The target was the Replication protein A 70 kDa DNA-binding subunit B/D first OB fold domain-containing protein from Panicoideae.

Target sequence: MGDILIPSLMVGDCSHSLCVRASRLWEFLDPQDDSRLLHTDLVLLDEEKNSIHAQIYPPLCQQFSALLDEGAVYNLKYFLVRKANRFYKPVENCNMISFTKWTTVEVVLQIPPAFPVCTYNLTPIE

Starting antibody Fv, with its heavy chain (HC) and light chain (LC) each numbered sequentially: VH: QVQLQESGPGLVKPSQTLSLTCSFSGFSFSADRMAIGWIRQPSGKGLEWLAYIMFDDRKFYNPSLKSRLTISKDTSKNQVSLKITSVTAADTAVYFCARAKPGPIDYWGQGTLVTVSS VL: DIQMTQSTSSLSASVGDRVTITCRASQRIEDWLAWYQQKPGKAVKLLIYYASNLQSGVPSRFSGSGSGTDYTLTISSLQQEDFATYFCQQFLVLPETFGQGTKLEIK

The predicted pose of the binder on its target:
């Protein structure tokens, strides 16, 4: 289980464990070159429906894309909390998460029944 | 006052095993959730990362040397050790101990010179 | 692996000069870059992390800039104690990799 909820995260935090559902997962491509991945993005939900945006930059995208499925619940460790980019805010949270080379992603198989459920079409956010 | 101090043999003969120890103070490896690693610099050349060990015992090795490297920790002694097997003259370098967490290396030791020579 | 290139191996400058040292990554590292100072007989010192953040205790004359693949360390008014070798490093992925260094010699 995670040791913290999303509202308690602070910029610069990197040692917490967070239990979240990957409620959205998409790739952000270069508008001028659709063969170029700029980053992979997620919207994460904790057990109290708080949300936060997360990003993964190349070349880390390959490492994590095989581990992450939209709709699944994960324990995340060793991510970096950063200030959200005011020009690209998929959610209202002032903070965002960056995956790092240390980040671990462990699937949660026995999800508590009260954990929020969110389902989407996998349409990229523009 | 974070401190890292390398200790090594100075001189090692070819084909032998090089053993290095990093003694650290001013922080808790486990409580501060740190990584400690090794970087080397051959004379007149660039820096090369060798290995990290995390407080939770995860180990990471440079793929170019992976089969020759072993990193370990002794938290009761505040020490991290690196072994390099089957050394050659190409392993002659200054060896640095370094501390990191998710982010850059924030503290380095002074380095210890190891020469591989007959 | 991500290669880090510092095209200038040495620079000569005078006390008071503005000095610029450059670093290029072989692929985008998105500000996951640090700058270090190395002096003979002393521990290597972190100056700048995440491309532009000044490490605590580092004088404000040091600054970092750049994005994507191209990064710059600037010393706005060179002091005598700034004679050293400067390295960039990417810390986005393993293996972590370093530039070959730029030696700053004070005239």

All structures and binding effects described here came from computation rather than measurement.

## Design 1: LC L92W

LC L92, in CDR-L3, rested against the helical target residues P59 and L60. If tryptophan took its place, binding was predicted to fall sharply.

The variant could not be placed reliably on the target, so its contacts were unknown. The large indole ring may not have fitted beside the helix. The starting design remained the parent.

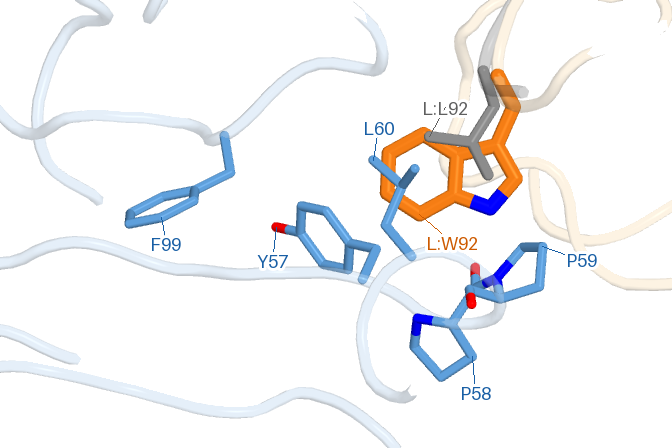
LC L92W laid onto the parent's pose, with the old side chain gray, the new one orange, and target residues including P59 and L60 blue. Dashes in these pictures mark polar contacts in a single prediction; the text follows the consensus of the predictions, so the two can differ.

## Design 2: HC F55Y

HC F55, in CDR-H2, touched target Y78. With F55Y, the modelled binder gripped the target about as well as before.

The tyrosine kept that contact, and HC A35 came against target W102. The ring probably did the same job with or without a hydroxyl. The substitution was not kept.

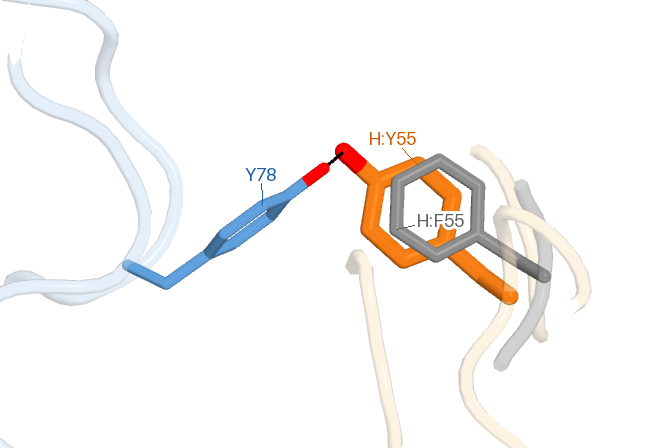
HC F55Y beside target Y78.

## Design 3: LC W32F

LC W32, in CDR-L1, lay against target S98 and T100. What W32F did was boost predicted binding, and this design became the parent.

The phenylalanine touched target Y57, L80 and S98, while neighboring LC D31 gained a salt bridge to target R82. Target Y78 lost a hydrogen bond with HC D56 and a contact with HC R58. The smaller ring may have let CDR-L1 settle against the hydrophobic side chains of target Y57 and L80.

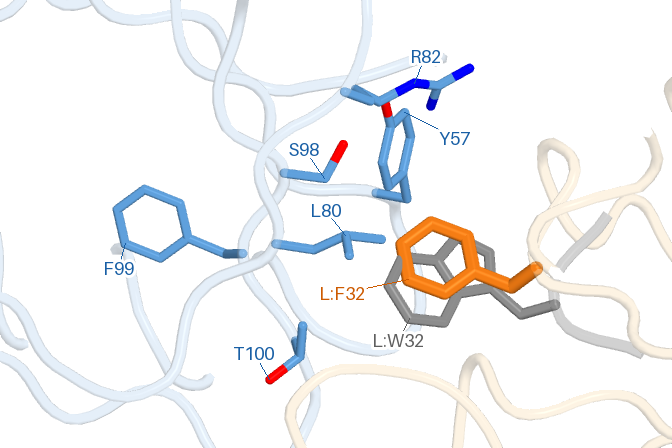
LC W32F among target Y57, L80, R82, S98 and T100.

## Design 4: HC A35V

In the parent, HC A35 of CDR-H1 touched target W102 and made a backbone hydrogen bond to target Y78. Were A35V adopted, the target was expected to be held about equally tightly.

Valine still met target W102, but the hydrogen bond disappeared, as did a contact between LC L92 and target Y57. The position seemed to tolerate a little more bulk without profiting from it. Alanine stayed.

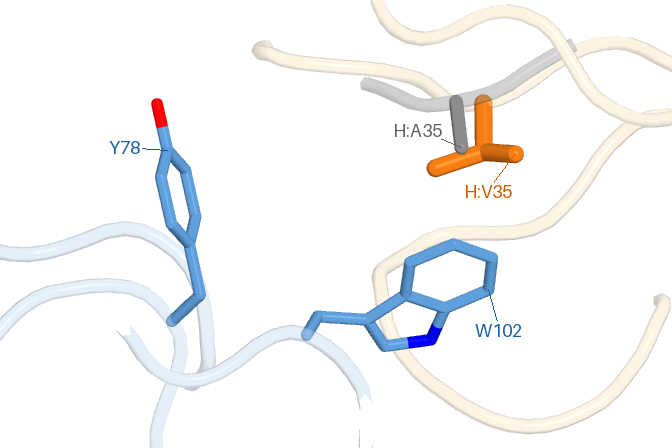
HC A35V with target Y78 and W102.

## Design 5: LC L94D

LC L94, in CDR-L3, sat against target K101. The computed outcome of L94D for engagement of the target was a loss.

Aspartate kept the contact and added a salt bridge to that lysine. However, the backbone hydrogen bond from LC F91 to target K101 was lost, along with a salt bridge between HC R33 and target D3. LC E96 already paired with the lysine, so a second carboxylate may not have repaid the cost of shedding its water and replacing a nonpolar side chain. The parent was unchanged.

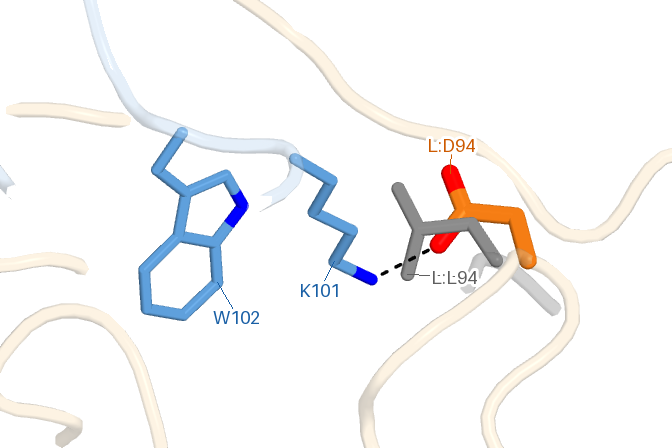
LC L94D near target K101 and W102.

## Design 6: LC E96V

LC E96, in CDR-L3, lay alongside target K101 and formed a salt bridge with it. Relative to the parent, E96V made the Fv a far poorer predicted binder.

No dependable model of the complex emerged. Valine is short and uncharged, and it probably left the lysine without a countercharge in the interface. Glutamate was retained.

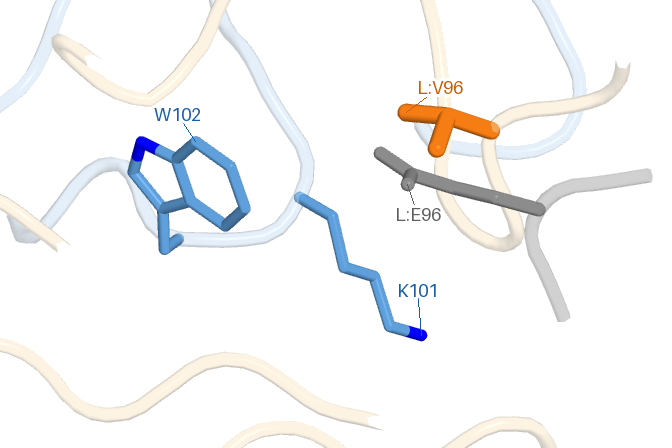
LC E96V with target K101 and W102.

## Design 7: HC F60I

HC F60, in CDR-H2, contacted target W102. If F60I was applied, binding was predicted to drop steeply.

The binding arrangement became too uncertain to assign contacts. A beta-branched isoleucine may have been a poor substitute for a flat ring, either against the tryptophan or in supporting nearby binder residues. The substitution was dropped.

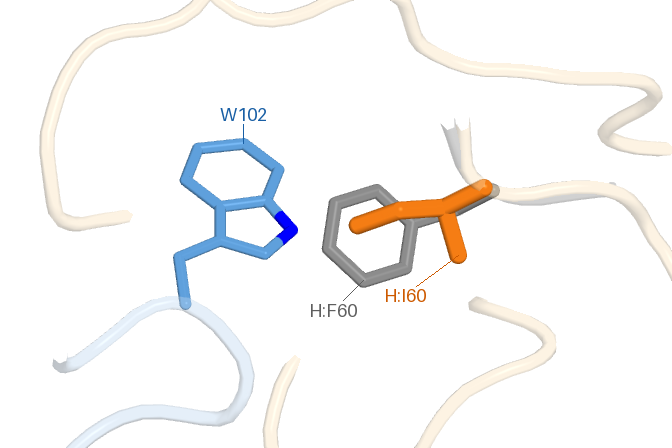
HC F60I laid onto the parent's pose, beside target W102.

## Design 8: HC Y52F

HC Y52, also in CDR-H2, leaned on target W102. With Y52F, the binder was predicted to grip the target less well.

Phenylalanine touched the same tryptophan, and no other contact changed, so the contacts did not explain the loss. The hydroxyl apparently mattered in some other way, and tyrosine stayed.

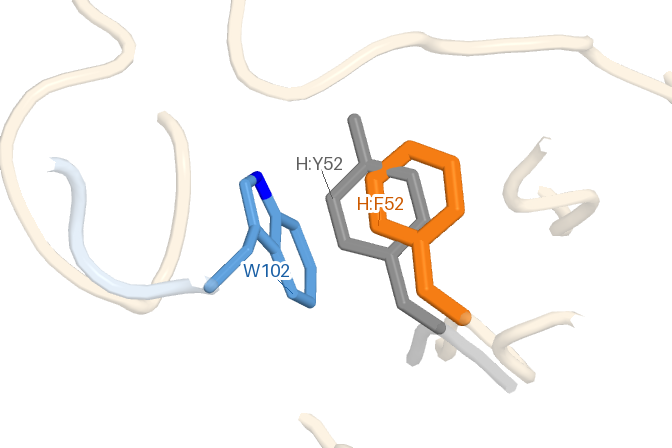
HC Y52F next to target W102.

## Design 9: HC M54Y

HC M54, in CDR-H2, touched both Y78 and W102 of the target in the parent. What M54Y did was greatly reduce computed binding.

The variant had no trustworthy placement on the target. Flexible methionine can adapt to neighboring aromatic rings, whereas a bulkier, stiffer tyrosine may have crowded them. Methionine was kept.

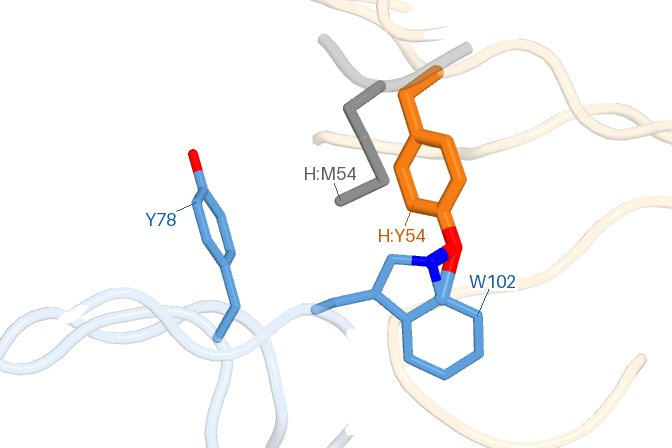
HC M54Y with target Y78 and W102.

## Design 10: HC R58Y

HC R58, in CDR-H2, donated a hydrogen bond to the backbone of target W102. Were R58Y adopted, the target was expected to be held much more weakly.

Tyrosine gave up that bond and touched target Y78 and T104. HC D56 gained a salt bridge to target K77 and a hydrogen bond to target Y78, and the HC G103 backbone bonded to target K101. Meanwhile, LC D31 lost its salt bridge to target R82. The new contacts apparently could not replace the arginine's hold on the backbone and the lost charge pair. The parent stood.

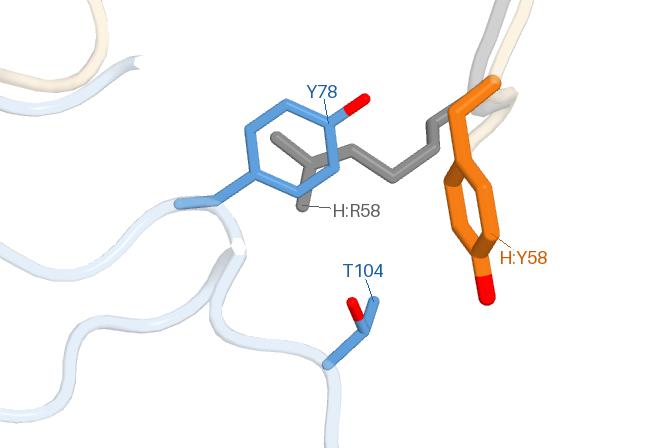
HC R58Y near target Y78 and T104, with the parent laid onto the new pose.

## Design 11: HC P102L

In the parent, HC P102 of CDR-H3 met target Y78 and F79. The predicted outcome of P102L for engagement of the target was a large improvement, and it joined LC W32F in the new parent.

Leucine reached target C14, S15, Y78 and W102, and LC F32 picked up target T100. Elsewhere, HC M54 parted from target Y78, HC F60 parted from target W102, and the salt bridge between HC R33 and target D3 disappeared. The longer hydrophobic side chain probably filled the space among the target's loops more fully, and removing proline may also have let the backbone adjust.

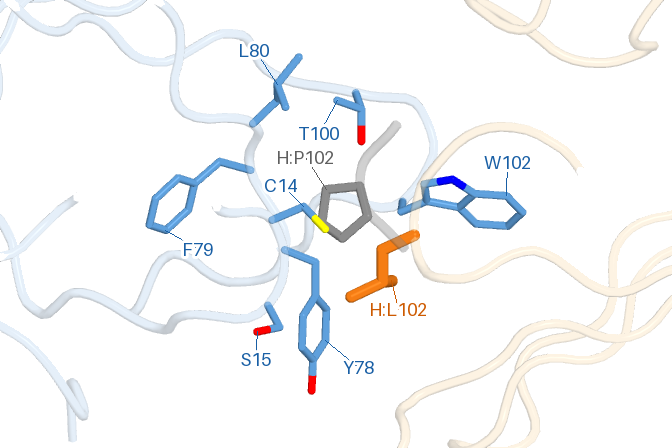
HC P102L among target residues including C14, S15, Y78, F79 and W102.

## Design 12: LC D31W

LC D31, in CDR-L1, formed a salt bridge with target R82. Relative to the parent, D31W gave a poorer modelled binder.

Tryptophan touched target Y57 but could not keep the salt bridge. LC E30 lost its backbone hydrogen bond to target R82, LC F32 lost contact with target L80, and LC R28 came near the like-charged target R36. The aspartate had probably helped to position the whole loop, and it was retained.

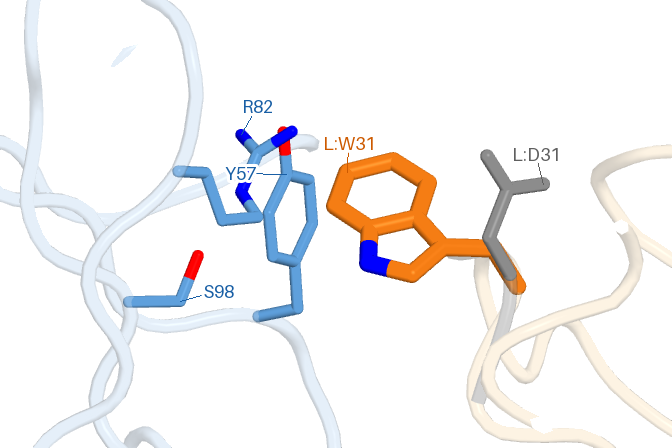
LC D31W with target Y57, R82 and S98.

## Design 13: LC L94F

LC L94 still rested against target K101. If L94F was applied, binding was predicted to go up, and this design became the parent.

Phenylalanine kept the lysine contact and also reached target W102, with no contact changes elsewhere. Taken with L94D, this suggested that the position benefited more from added nonpolar surface than from another negative charge.

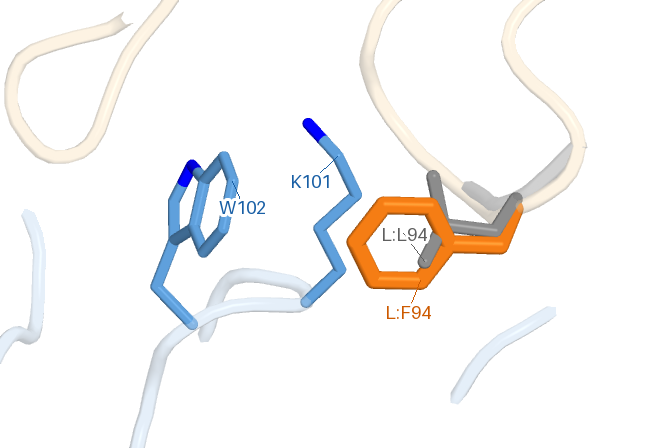
LC L94F beside target K101 and W102.

## Design 14: LC E96D

LC E96 still lay along target K101 and paired with its charge. With E96D, the computed grip on the target was about the same.

The shorter aspartate preserved the salt bridge but not the close packing. Set beside E96V, this implied that negative charge mattered more here than length. The substitution was not carried forward.

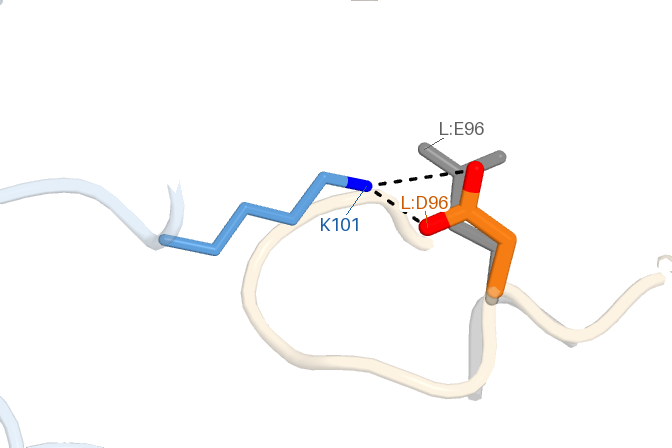
LC E96D next to target K101.

## What the predictions favored

The best design overall was design 13, which combined HC P102L with LC W32F/L94F. It was predicted to bind far better than the starting Fv, and its interface was modelled with confidence.

Final sequence: VH: QVQLQESGPGLVKPSQTLSLTCSFSGFSFSADRMAIGWIRQPSGKGLEWLAYIMFDDRKFYNPSLKSRLTISKDTSKNQVSLKITSVTAADTAVYFCARAKLGPIDYWGQGTLVTVSS VL: DIQMTQSTSSLSASVGDRVTITCRASQRIEDFLAWYQQKPGKAVKLLIYYASNLQSGVPSRFSGSGSGTDYTLTISSLQQEDFATYFCQQFLVFPETFGQGTKLEIK

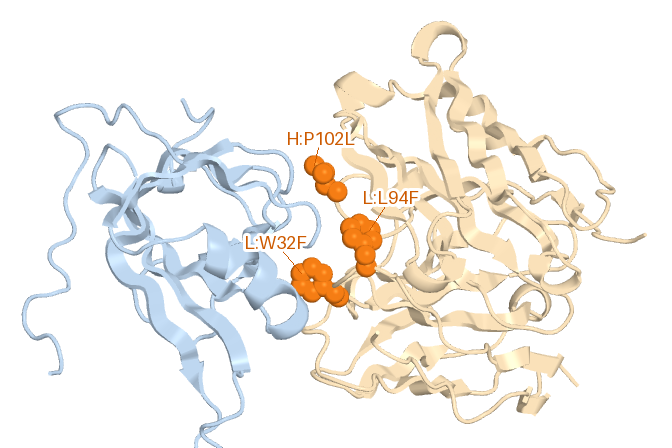
The whole final complex, with the target pale blue, the binder pale orange, and the side chains of HC P102L and LC W32F/L94F as orange spheres.

Much of the modelled interface centered on target K101 and W102. For the lysine, the predictions favored an acid at LC 96, either glutamate or aspartate, alongside the LC F91 backbone hydrogen bond. Around the tryptophan, they favored leucine at HC 102 and phenylalanine at LC 94, together with the original HC Y52, M54 and R58. HC F60 was also preferred to isoleucine, although it no longer touched the target in the final model. Near target Y57, L80 and R82, they favored phenylalanine over tryptophan at LC 32 and a salt-bridging aspartate at LC 31. HC A35V and HC F55Y were tolerated without benefit.

The predictions argued against bulky rings in place of LC L92, LC D31, HC M54 or HC R58, and against removing the hydroxyl of HC Y52. Beside target K101, they disfavored both losing the acid at LC 96 and adding another at LC 94.